Interviewer: What surface of the target does the binder cover?

Designer: The target is a MoaD/ThiS family protein from Methanomicrobiaceae. The binder, a 92-residue minibinder, covers a patch of strands with the neighbouring loops and helix edge, plus the C-terminal tail. All structures and binding outcomes here are computed, not measured.

Interviewer: The target sequence is: MVSIEITVFARFKETFGGLRKLEISEDKCRDFSVKDALLKLCSETEGGYEVLFDSDEEILDSVLLMHNKKRISAGDADDIIIQDGDGIVLYPPVSGG

The starting binder is: SNLGEPVSEDSRQAALEMIDYVLSEHEKYVKEQKKKKKKSKAEKKRSKELAKIIKQIKALFKIYKINGYFVYKEAREIQRLGFKFFEILSEQ

Each step mutates the baseline, the best design so far. What about F to M at position 83 with E to F at position 87?

Designer: Binder F83 rests on target L64, M66, R71 and Y91, while binder E87 makes a backbone hydrogen bond with target K69. Predicted affinity decreases. M83 keeps only L64 and M66, and F87 just grazes K69. Methionine probably covers less than the ring, though either mutation could be responsible.

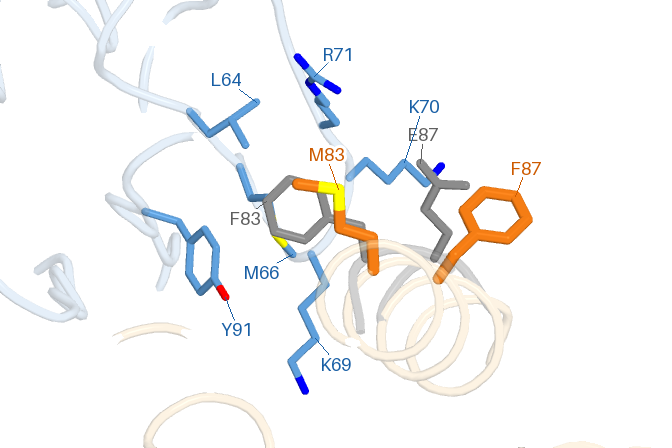
F to M at position 83 and E to F at position 87 near target L64, M66, K69 and Y91, with old side chains gray, new ones orange and target residues blue. Dashes in these pictures mark polar contacts in a single prediction; the discussion ignores those that don't recur across predictions.

Interviewer: And A to G at position 14 with S to D at position 90?

Designer: Binder A14 sits against target Y91 and P92, its backbone hydrogen-bonded to Y91; binder S90 touches target K70. The design ranks far worse, with no reliable pose. Glycine may weaken the packing and the helix, but its effect isn't isolated.

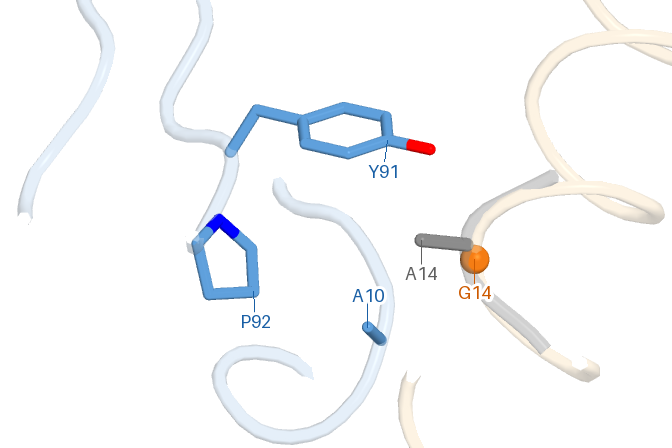
A to G at position 14, beside target A10, Y91 and P92.

Interviewer: V to W at position 7 with M to S at position 18?

Designer: Binder V7 only brushes the target's tail, whereas binder M18 lies against target F9 and Y91. The calculation strongly disfavors the pair and cannot place the binder confidently. Small, polar serine probably covers those rings poorly, though tryptophan may contribute.

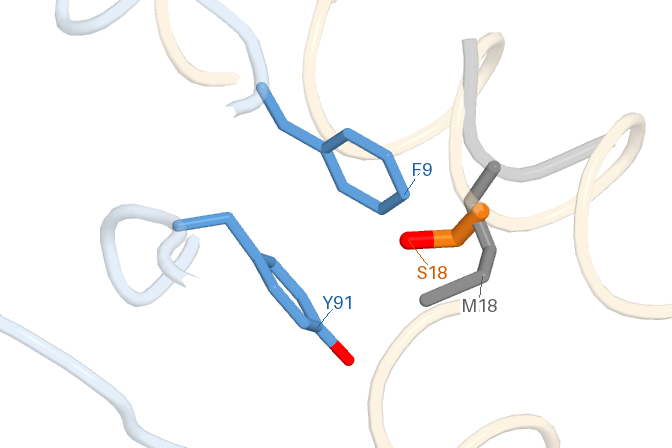
M to S at position 18, beside target F9 and Y91.

Interviewer: F to A at position 83 with L to F at position 89?

Designer: Binder F83 spans the target patch around M66 and Y91; binder L89 hardly reaches target K69. Predicted affinity drops sharply, and the pose is uncertain. As with methionine, losing the ring is a plausible but unseparated cause.

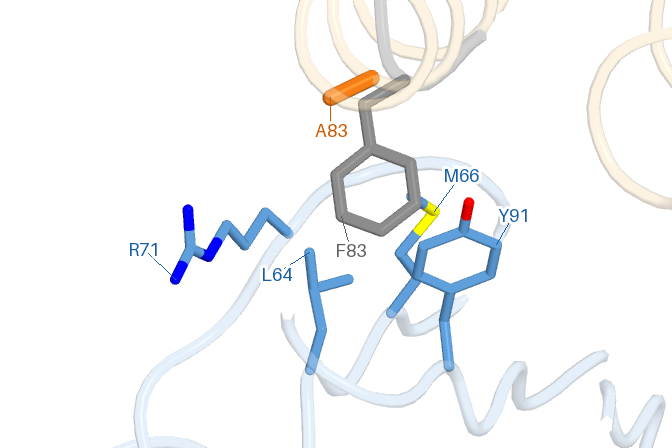
F to A at position 83, facing target L64, M66, R71 and Y91.

Interviewer: What does A to I at position 75 do?

Designer: Binder A75 touches target V94. The mutant ranks far worse. I75 still meets V94, but binder S11 loses its contact there, and binder E87 loses its backbone bond to target K69. The extra bulk seems to shift the partners out of alignment.

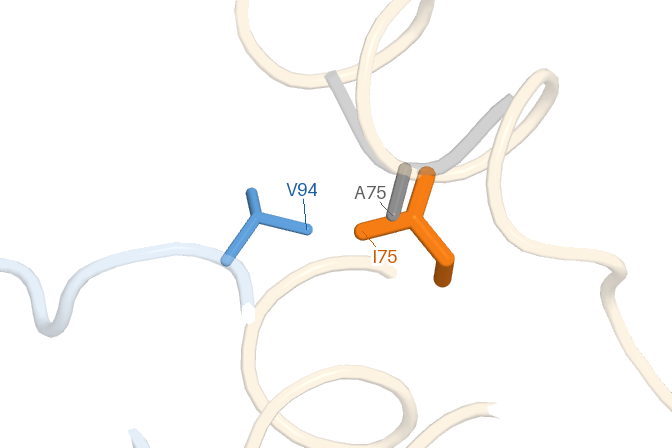
A to I at position 75, beside target V94.

Interviewer: D to A at position 10 with E to K at position 17?

Designer: Binder D10 forms a salt bridge with target R11, bonds to its backbone, and touches R11 and P92. Binder E17 pairs with target K13, touches F9 and bonds to A10's backbone. This step is strongly disfavored, leaving no trustworthy pose. Removing both acids and adding lysine probably suits this positively charged edge poorly.

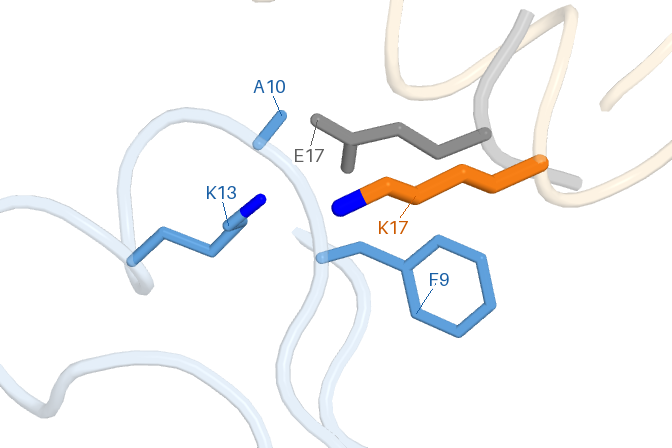
E to K at position 17, near target F9, A10 and K13.

Interviewer: And D to V at position 10 alone?

Designer: Binder D10 is the acid paired with target R11. Predicted affinity decreases. V10 still touches target R11 and P92, but the salt bridge and hydrogen bond disappear, suggesting that packing cannot replace them.

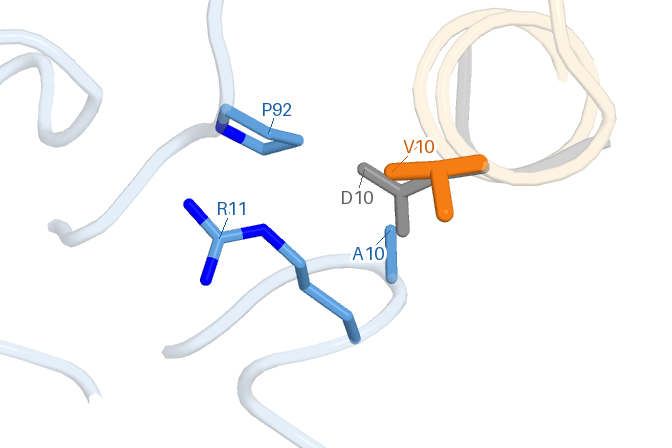
D to V at position 10, near target A10, R11 and P92.

Interviewer: A to V at position 14 with F to E at position 86?

Designer: Binder A14 nestles against target Y91 and P92, and binder F86 against target M66 and K69. The pair ranks far worse, without a dependable pose. Valine may crowd its site, or glutamate may suit the nonpolar M66 poorly.

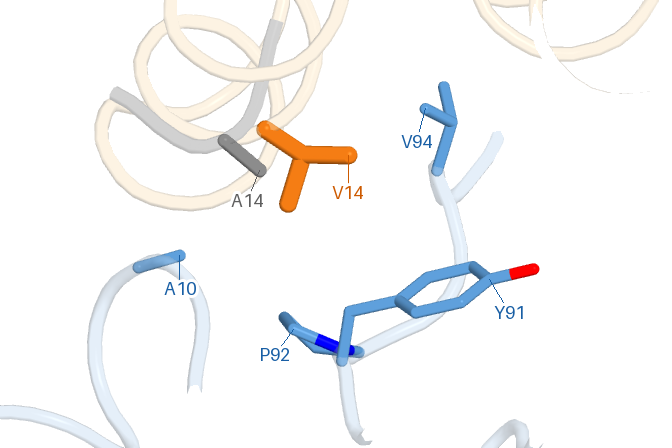
A to V at position 14, among target A10, Y91, P92 and V94.

Interviewer: F to W at position 86 with S to T at position 90?

Designer: Binder F86 covers target M66 and K69, and binder S90 meets target K70. The calculation disfavors this. W86 additionally reaches target V89 and T90 moves to K69, but binder S11, E17 and E87 lose interactions with target S95, K13 and K69, respectively. Added bulk at either position may displace the binder.

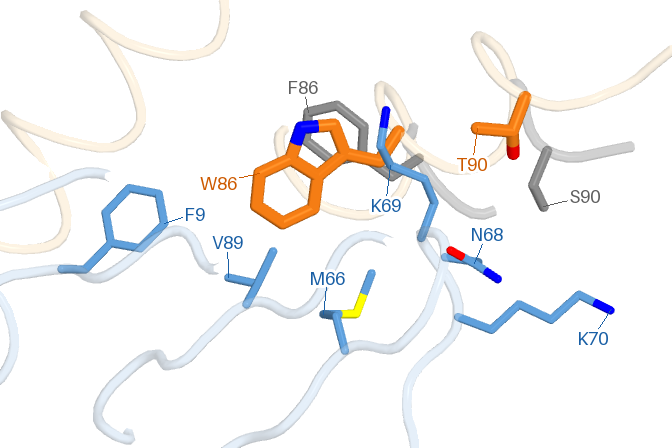
F to W at position 86 and S to T at position 90, near target M66, K69, K70 and V89.

Interviewer: S to A at position 8 with A to I at position 75?

Designer: Binder S8 hydrogen-bonds to target S95 through backbone and side chain; binder A75 touches target V94. Predicted affinity falls steeply. A8 scarcely meets S95, and the earlier losses with I75 recur, despite new tail contacts from binder Y72 and Q79. Since I75 alone is strongly disfavored, alanine's cost is unclear.

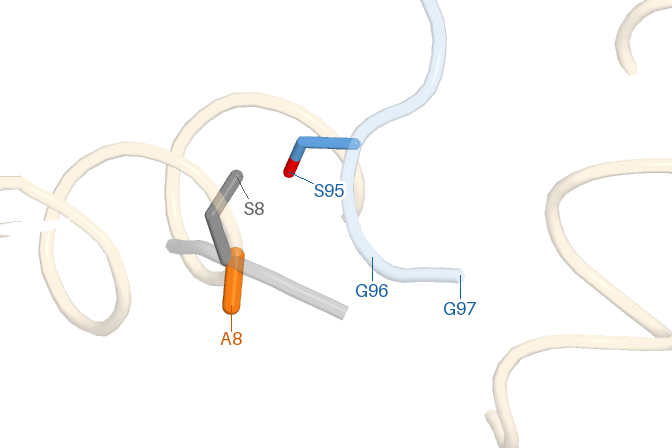
S to A at position 8, beside target S95, G96 and G97.

Interviewer: Q to K at position 13 with R to L at position 76?

Designer: Binder Q13 touches target A10, and binder R76 only skims target V94. Predicted affinity increases, so both mutations enter the baseline. Binder K13 keeps A10 and adds a salt bridge with target E14, while L76 settles against V94, though binder E17 stops packing against target K13. The charge pair, the hydrophobic contact or both could explain the gain.

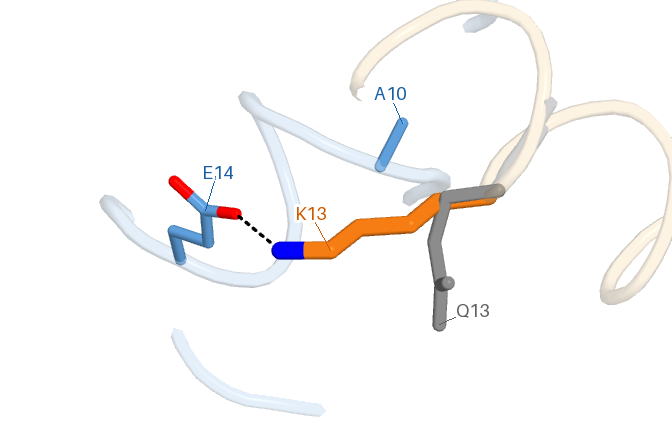
Q to K at position 13, near target A10 and E14.

Interviewer: A to W at position 14?

Designer: Binder A14 lies close against target Y91 and P92. The mutant ranks far worse and has no convincing pose. Tryptophan probably cannot fit. Together with the glycine and valine designs, this suggests an alanine-sized space, though only tryptophan is tested alone.

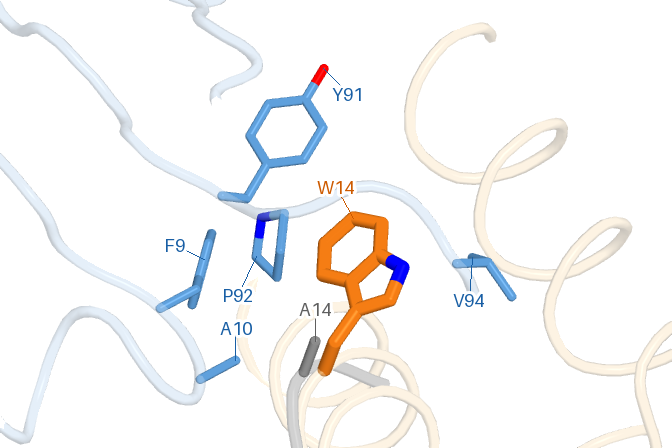
A to W at position 14, among target F9, A10, Y91, P92 and V94.

Interviewer: Y to R at position 72 with S to A at position 90?

Designer: Binder Y72 leans on target V94, and binder S90 now touches target K69. The calculation favors the pair, which is carried forward. R72 hydrogen-bonds to the backbone of target V94 and G96 and lies against V94 and G97; A90 touches K70. Binder E5 and S8 also gain tail contacts. Arginine plausibly suits the tail's exposed carbonyls, but alanine may share the credit.

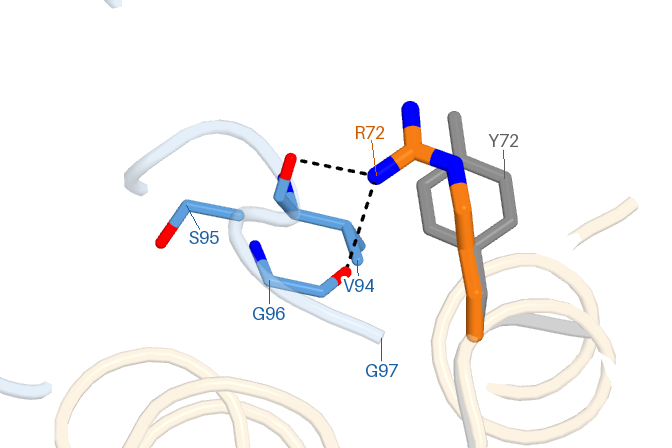
Y to R at position 72, along target V94, S95, G96 and G97.

Interviewer: F to L at position 86?

Designer: Binder F86 contacts target M66 and K69. The design ranks better and becomes the baseline. L86 touches the same residues, so the contacts don't explain the gain. A compact hydrophobic side chain may fit more easily, consistent with the tryptophan and glutamate designs.

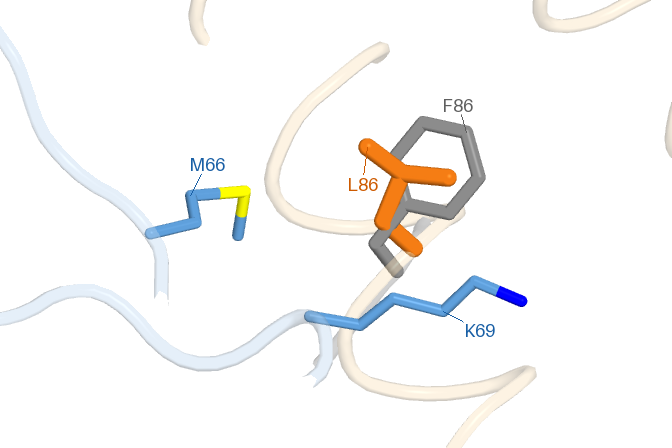
F to L at position 86, beside target M66 and K69.

Interviewer: S to N at position 8 with L to Y at position 76?

Designer: Binder S8 hydrogen-bonds to target S95, and binder L76 rests on target V94. Predicted affinity goes down. Y76 still meets V94, but N8 keeps only packing and the backbone-to-backbone bond with S95. Binder S11 loses a bond to S95, and R72 lets go of V94. Either larger residue may disturb the hold on the tail.

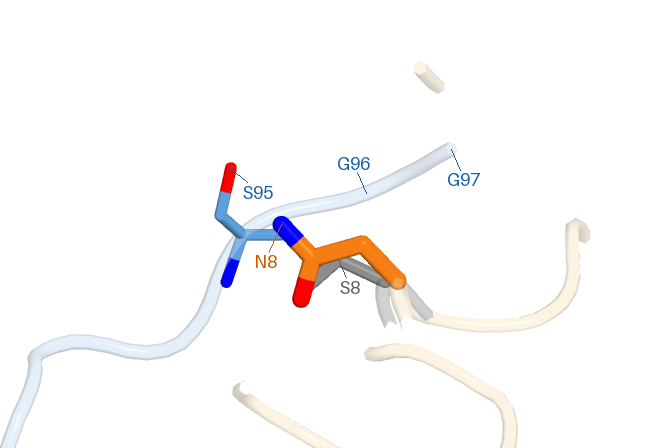
S to N at position 8, beside target S95, G96 and G97.

Interviewer: I to V at position 78?

Designer: Binder I78 has no lasting target contact. The ranking is essentially unchanged, and the baseline stays. V78 makes none either, which probably explains the indifference, although binder D10 picks up a contact with target P92.

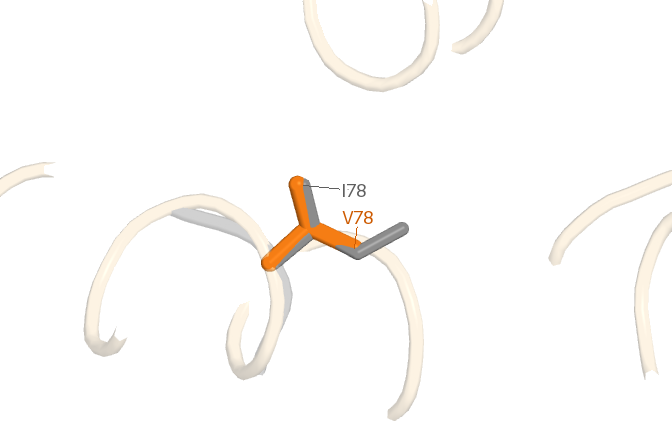
I to V at position 78, with no target residue close enough to draw.

Interviewer: Which design is best overall?

Designer: The one carrying K13, R72, L76, L86 and A90. It ranks far better than the start, with a confidently predicted interface. Its sequence is: SNLGEPVSEDSRKAALEMIDYVLSEHEKYVKEQKKKKKKSKAEKKRSKELAKIIKQIKALFKIYKINGYFVRKEALEIQRLGFKFLEILAEQ

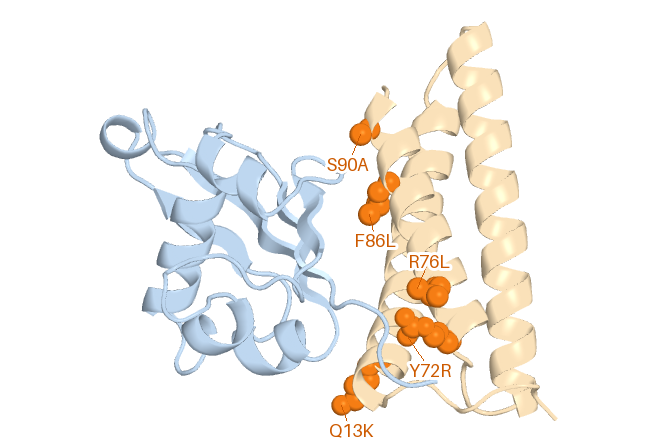
The final complex, with the target pale blue, the binder pale orange and side chains that differ from the start as orange spheres.

Interviewer: What does this target want from a binder?

Designer: The predictions favor hydrophobic cover for target F9, L64, M66 and Y91, supplied by binder M18, Y21, the ring of F83 and the smaller L86. They favor alanine at binder positions 14 and 75. Along the target's tail, they favor hydrogen bonds from binder S8, S11 and R72, with L76 against target V94. Charges are matched: binder D10 faces target R11, and binder K13 faces target E14. Several of these preferences rest on paired mutations. The clearest things the calculation disfavors are bulk at binder positions 14 and 75 and losing the acid at position 10.